# Side-chain substitutions in a minibinder against a DUF309 protein

The target, a DUF309 domain-containing protein from Planctomycetota: MCVADNPESGVVMGDPHALEGHSNEQLWQESLESFNTGDYFMTHEYLEELWRRHDGELSKFYQGLLQAAVSLYHYGNGNFHGAKLLARQSTAMLSKLPAGFHGIDLDRFRQEYARLMAPVLEPAPNLKPLAPDEAPRLHPA

The 66-residue starting binder: MTLEERFLRSFRHPKTRRKARESPEVLKSFVTEIISMGNISDEEAAEAFGISVERFLELKKKAEEQ

Predicted starting complex, target first:
């Protein structure tokens, strides 16, 4: 299991200042690992701190990814409405960024994420929550 | 701690509030995140972000019109 899986450190997770001592590279690597293991709570923590530190395209990239993570969190919990709202917004944020932005195969991610989230945008009556083994991954460019 | 409680605490961060004050797009993004949770009251959301309930409701209406 990946490094972000520590539910008993609530003070650290709940404190918005807890990550201030972490380098940008540490936060980025931790966000990739947490995203790729489905720890969307910790993904949000890491990416929000990066978002706070940056402006411009990089800030939009971090915010788009963190909203994608929260959408997957909602989808896995059966909150299809919340998943839909954030899937639309994250897609819009990421749509204009270059395909290899920040070392990520972003074109691949956008395609896989759009395919995965399509049922949430127009739900069938028996839509099931996202299974952990169906979750998308972020791949190196 | 729940993701909802985490969102509410993160909106209290001074730099988060500054970025939202400087950018309507950022503010809309956070309002959308709050709405997505489905269980945060309008009063709780407004208090966490440091704005009036009336202003939060205006932003919420705009976010839902998309």
């Amino acid at each position: 299991m990946c490094v972000a899986d520590n539910p008993e450190s609530g003070v650290v997770m709940g404190d918005p200042h807890a990550l201030e001592g972490h380098s940008n590279e540490q936060l980025w690597q931790e966000s990739l690992e947490s995203f790729n293991t489905g720890d969307y709570f910790m993904t949000h923590e890491y990416l929000e701190e990066l978002w706070r530190r940056h402006d411009g395209e990089l800030s939009k990239f971090y915010q788009g990814l963190l909203q994608a993570a929260v959408s997957l969190y909602h989808y896995g919990n059966g909150n299809f409405h919340g998943a839909k709202l954030l899937a639309r917004q994250s897609t819009a944020m990421l749509s204009k960024l270059p395909a290899g932005f920040h070392g990520i195969d972003l074109d691949r991610f956008r395609q896989e994420y759009a395919r995965l989230m399509a049922p949430v945008l127009e739900p069938a009556p028996n839509l099931k929550p996202l299974a952990p083994d169906e979750a998308p991954r972020l791949h190196p460019a | 701690m729940t993701l909802e409680e985490r969102f509410l605490r993160s909106f209290r961060h001074p730099k988060t509030r500054r970025k939202a004050r400087e950018s309507p797009e950022v503010l809309k993004s956070f309002v959308t995140e709050i709405i997505s949770m489905g269980n945060i009251s309008d009063e709780e959301a407004a208090e966490a972000f440091g704005i009036s309930v009336e202003r939060f409701l205006e932003l919420k209406k705009k976010a839902e019109e998309q």

The site was largely helical. Binder helix 1 lay along the target's F41, H44, E45 and E48, helix 2 met its W51 and R52, and helix 3 crossed its Q67, H74, L85, L86 and Q89. All structures and binding outcomes were estimated by computation, and none was measured. Each design introduced substitutions into the working design, the best binder up to that point.

## Around the target's W51 and R52

The first design combined K19D and K28Q. K19 had lain against the target's W51, hydrogen-bonded to S59 and nearby backbone, and formed a salt bridge with D55; K28 had grazed Q89. Predicted binding held, and neither substitution was kept. D19 had no stable contact, suggesting that the lysine's network was dispensable here.

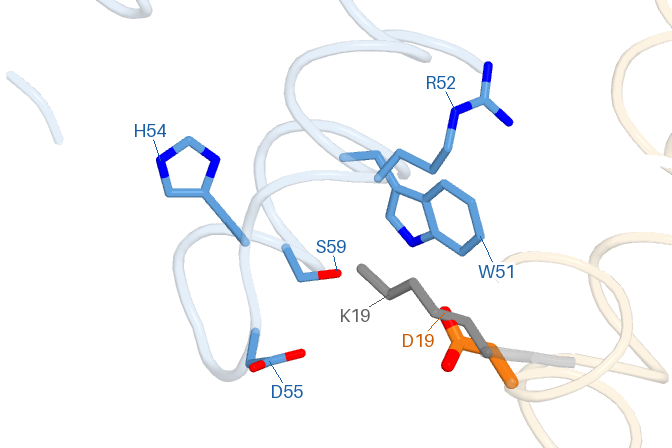
K19D near the target's W51, R52, H54, D55 and S59, with the old side chain gray, the new one orange and target residues blue. Only one of the repeated predictions is pictured each time, with dashes for its possible hydrogen bonds; the text goes by what most predictions agree on, which may be fewer bonds.

K15R replaced a lysine that rested on the target's R52 and bonded to its backbone. Predicted affinity was at parity, and K15 stayed. Arginine, similarly long and positive, reproduced both contacts.

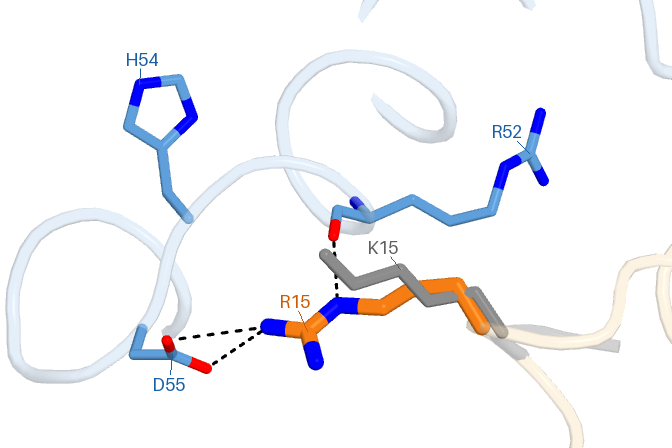
K15R beside the target's R52, H54 and D55.

## The faces of helices 1 and 3

L3Y, S10W and S29W came together. L3 had touched the target's F41 and Y73, while the serines had hydrogen-bonded to E48 and Q89, respectively. Modelled engagement remained steady, and the set was dropped. W29 reached the target's W51, Q63, L66 and Q67, but lost hydrogen bonds, including binder E33's to Q67, may have offset the added packing.

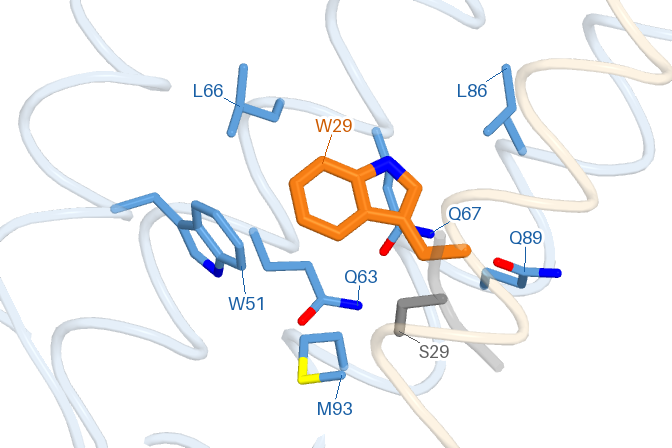
S29W among the target's W51, Q63, L66 and Q67.

E33L removed a helix 3 glutamate that had hydrogen-bonded to the target's Q67. Compared with the working design, it showed a gain in predicted affinity and was carried forward. L33 nestled against the target's L66, V70 and L86, a nonpolar patch that probably suited leucine better than a charge, which is costly to bury.

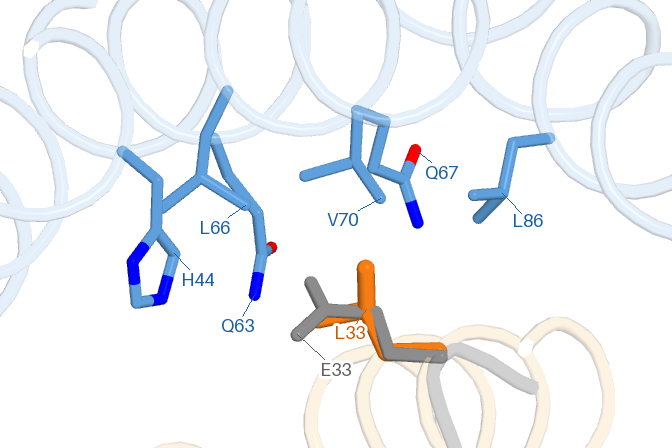
E33L facing the target's L66, Q67, V70 and L86.

The next design carried L3K, I35V and S36T. L3 had met the target's F41, H44 and Y73, I35 had covered L85, and S36 had bonded to H74 and N79. Predicted binding worsened, and all were discarded. T36 preserved the serine's bonds, but the shorter V35 lost L85 and K3 brought charge among aromatic rings; either could have contributed.

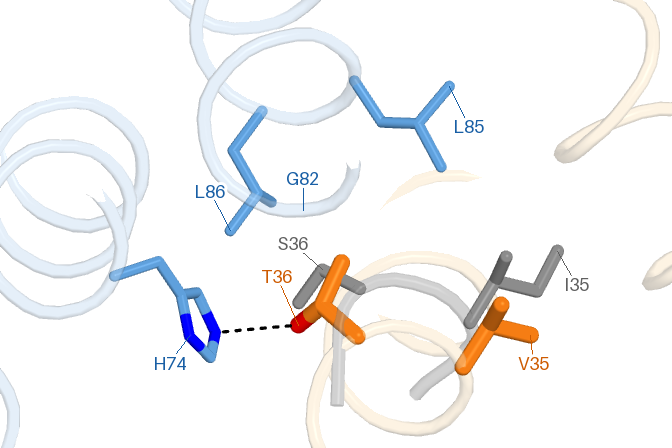
S36T and I35V near the target's H74, G82, L85 and L86.

## Helix 2 and the target's H74 rim

A20Y enlarged a helix 2 alanine that had no stable target contact. The result was a large predicted affinity loss, and A20 remained. The variant could not be placed reliably on the target, so no contacts explained the result.

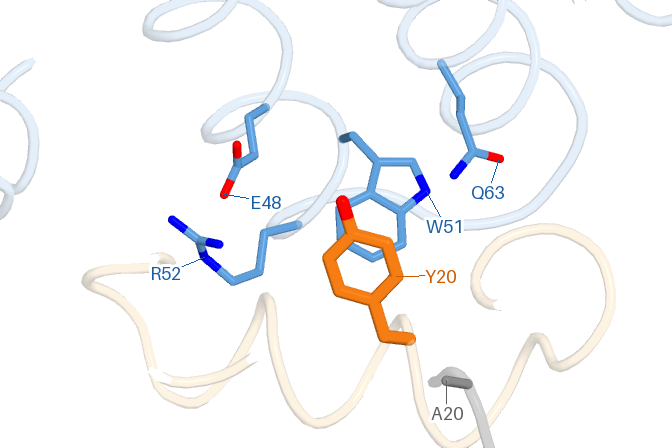
A20Y, laid onto the earlier design's pose, near the target's E48, W51, R52 and Q63.

M37F altered a helix 3 methionine that leaned on the target's H74. Modelled engagement intensified, and this became the working design. F37 retained the same partner, its rigid ring plausibly fitting the histidine better than a flexible chain had.

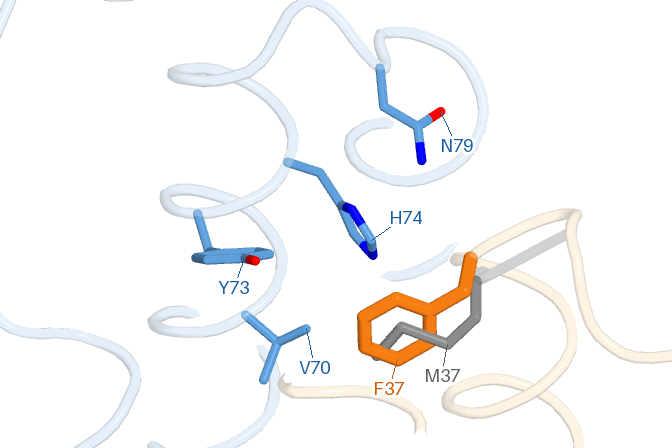
M37F beside the target's V70, Y73, H74 and N79.

## Helix 1 and the periphery

R6E, S10G and E25Y were introduced together. R6 had formed a salt bridge with the target's E45 amid extensive packing, S10 had bonded to E48, and E25 had paired with K60. Against the working design, predicted affinity fell sharply, and the set was rejected. The binder shifted, leaving E6 without a steady partner. Charge reversal near the target's glutamates and a helix-weakening glycine were both plausible causes.

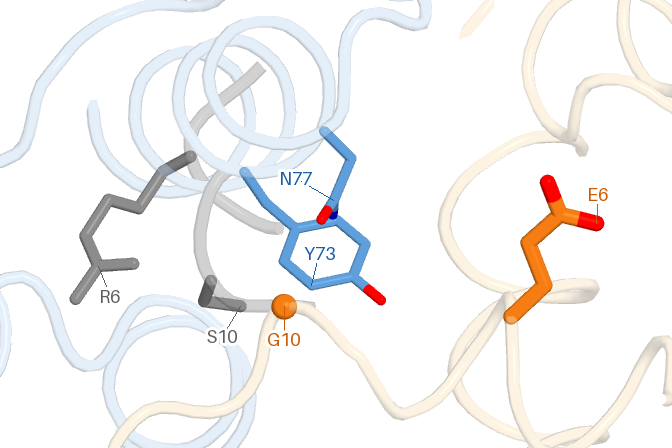
R6E and S10G, with the old binder laid onto the new pose, near the target's Y73 and N77.

L3I was paired with K28F. L3 had contacted the target's F41, H44, V70 and Y73, whereas K28 only brushed Q89. Binding was predicted to hold, and neither was retained. I3 kept the aromatic partners, apparently an adequate replacement, and F28 settled against Q89 without evident benefit.

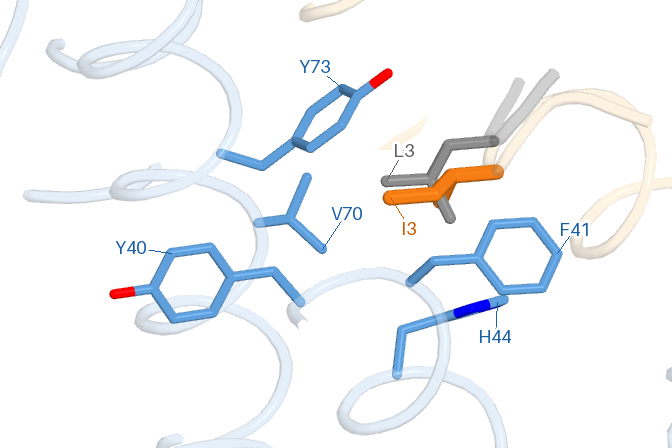
L3I among the target's F41, H44, V70 and Y73.

A20Y was then tried with F37 present, again replacing an alanine without a steady partner. It gave parity in predicted affinity and was not adopted. Y20 just skimmed the target's W51. The contrast with its earlier result suggested dependence on the surrounding sequence, or uncertainty in the modelling.

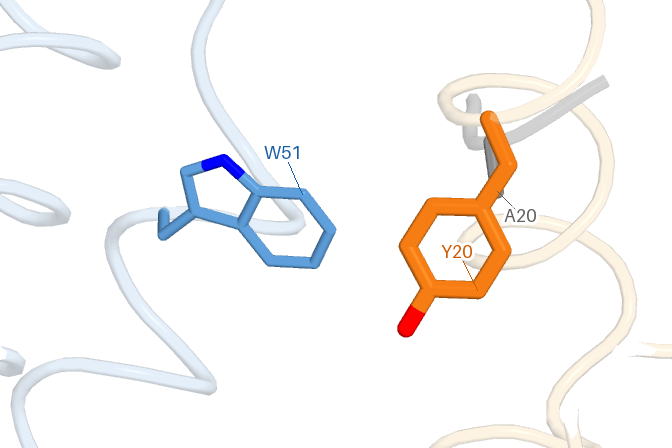
A20Y near the target's W51.

S10Y, S29T and Q66R followed. S10 had hydrogen-bonded to the target's E48, S29 to Q63, Q67 and Q89, and the binder's Q66, through its backbone, to R88. Modelled engagement faded, and the working design stood. Of these bonds only that to Q63 survived. Their loss may have mattered, although the earlier design with tryptophans at 10 and 29 had tolerated losing the serines.

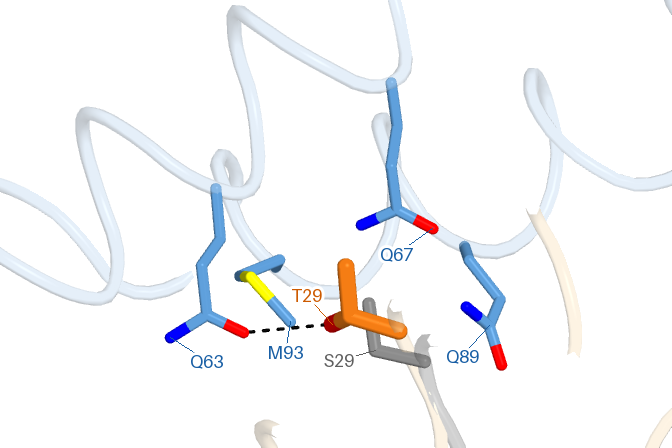
S29T near the target's Q63, Q67, Q89 and M93.

## Along helix 3 and its neighbours

R9L accompanied F37L. R9 had lightly touched the target's G14 and P16, and F37 had rested on H74. Relative to the working design, predicted affinity dropped steeply, and both were discarded. L9 met G14, while L37 scarcely reached H74. This fitted a need for reach at position 37, though R9L could have shared responsibility.

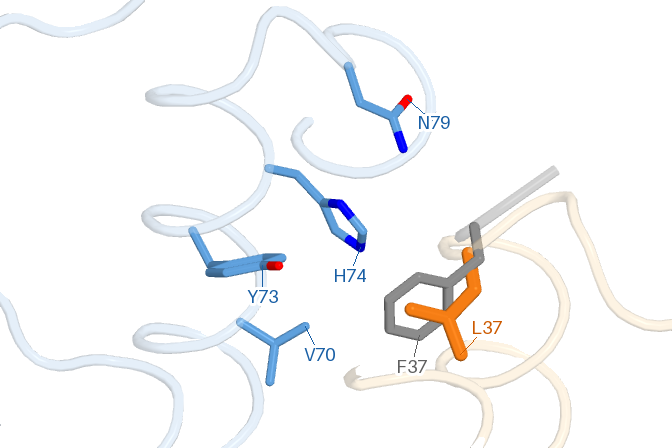
F37L beside the target's V70, Y73, H74 and N79.

A20Y and K28F were next combined, at positions with no stable contact and a glancing one with the target's Q89, respectively. Predicted binding improved, and both were carried forward. Neither ring gained a firm partner. Binder F37 now also reached the target's V70, but it had done so in neutral designs too, so the contacts left the gain unexplained.

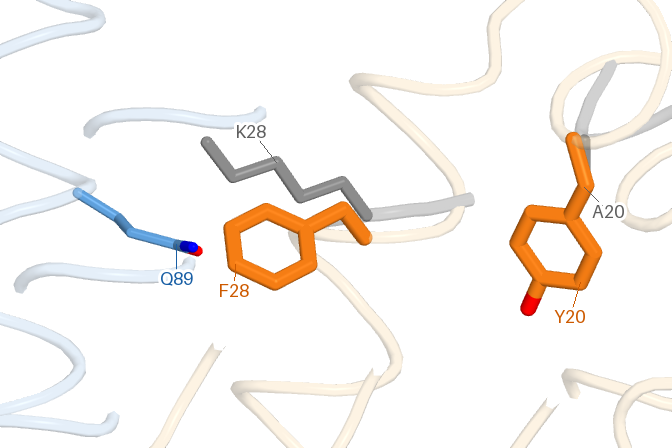
K28F and A20Y, with the target's Q89.

F7L and K19R changed a ring touching the target's H44, L66 and V70 and a lysine bonded around W51. Predicted affinity stayed level, and the pair was set aside. R19 kept the lysine's contacts and added a salt bridge to the target's D55. L7 retained only H44, but binder L3 and L33 took up the vacated surface, perhaps compensating.

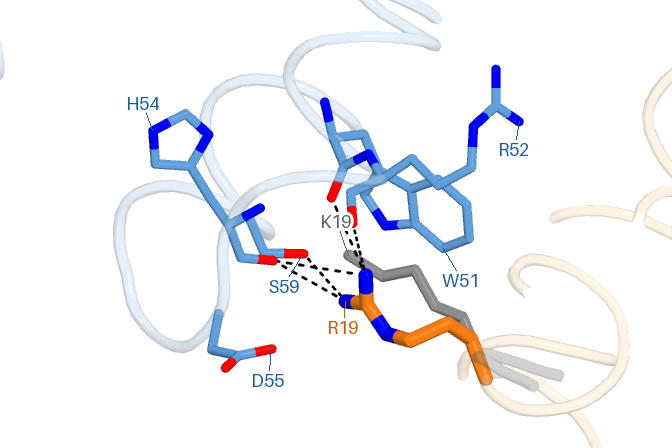
K19R near the target's W51, R52, H54, D55 and S59.

Another design joined F7V, F30L and T32I. F7 had met the target's H44, L66 and V70, F30 its W51 and Q63, and T32 its L85 and Q89, with a hydrogen bond to the latter. Modelled engagement strengthened, and all three entered the working design. V7 kept H44, L30 kept W51, and I32 kept both partners without the bond. Smaller side chains may have eased the fit, and isoleucine may have suited the nonpolar L85, but no substitution could be credited alone.

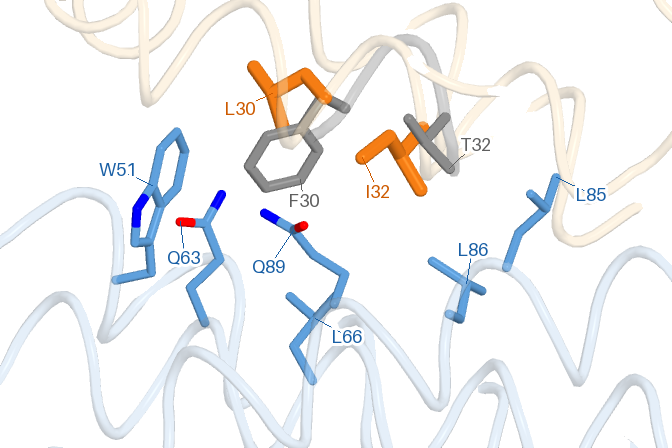
T32I and F30L near the target's W51, Q63, L85 and Q89.

## Helix 5 and the target's H81 and L85

E64Q neutralised a helix 5 glutamate that hydrogen-bonded to the target's H81. Compared with the working design, predicted affinity was unchanged, and E64 stayed. Q64 lost the contact, implying that this peripheral bond contributed little.

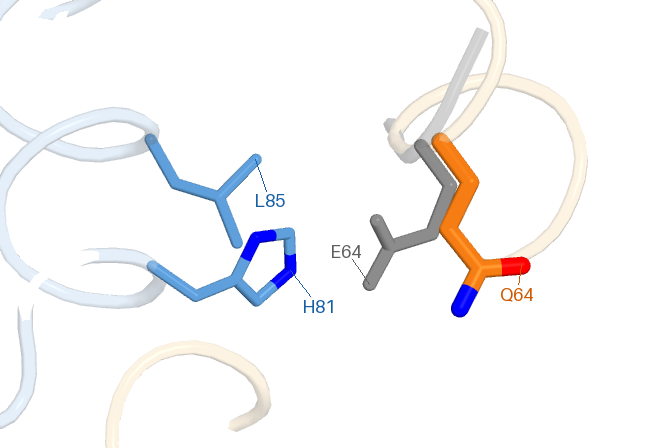
E64Q near the target's H81 and L85.

K19I, I32M and A63F were made together. K19 had bonded to the target's D55 and the backbone of W51 and H54, I32 had covered L85 and Q89, and A63 had grazed L85. Predicted binding worsened greatly, and none was kept. The binder moved: F63 occupied the target's G82 and L85, M32 lost contact, and I19 touched only W51. Since K19D had been tolerated, displacement of helix 3 by the new ring seemed a likelier cause than the lost lysine bonds.

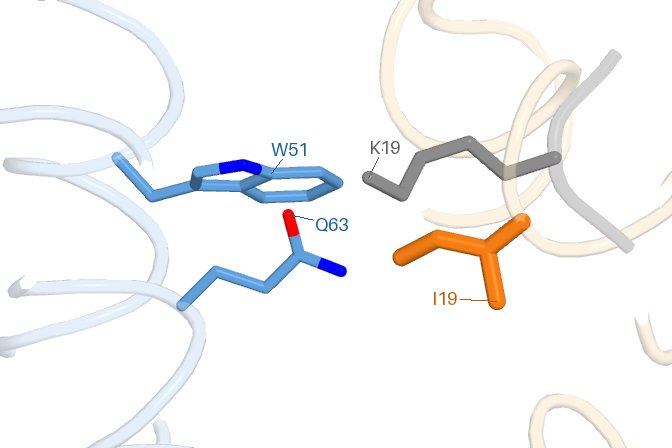
K19I, with the old binder laid onto the new pose, near the target's W51 and Q63.

## What the target wants from a binder

The best design carried F7V, A20Y, K28F, F30L, T32I, E33L and M37F, and was predicted to bind far better than the start, with a confidently modelled interface.

Its sequence: MTLEERVLRSFRHPKTRRKYRESPEVLFSLVILIISFGNISDEEAAEAFGISVERFLELKKKAEEQ

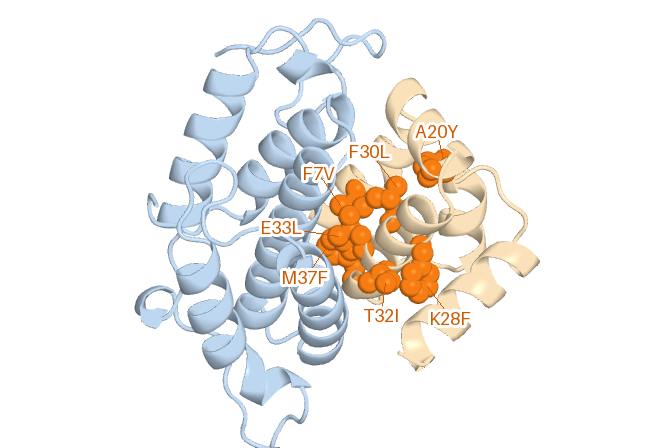
The final complex, with the target pale blue, the binder pale orange and side chains differing from the start as orange spheres.

The predictions favored a nonpolar face on binder helix 3. The clearest evidence was for leucine at 33, against the target's L66, V70 and L86, and phenylalanine at 37, against its H74 and V70. V7, L30 and I32 were favored as a group, and Y20 and F28 as a pair. The best design also retained a hydrophobic residue at 3 among the target's aromatic rings, I35 on its L85, R6 opposite its E45, and hydrogen-bonding serines at 10, 29 and 36. Positions 15, 19 and 64 tolerated some change.

The predictions argued against glutamate at 33. More tentatively, because these substitutions came in combinations, they disfavored a charge at 3, an acid at 6, glycine at 10, shorter side chains at 35 and 37, and a bulky ring at 63.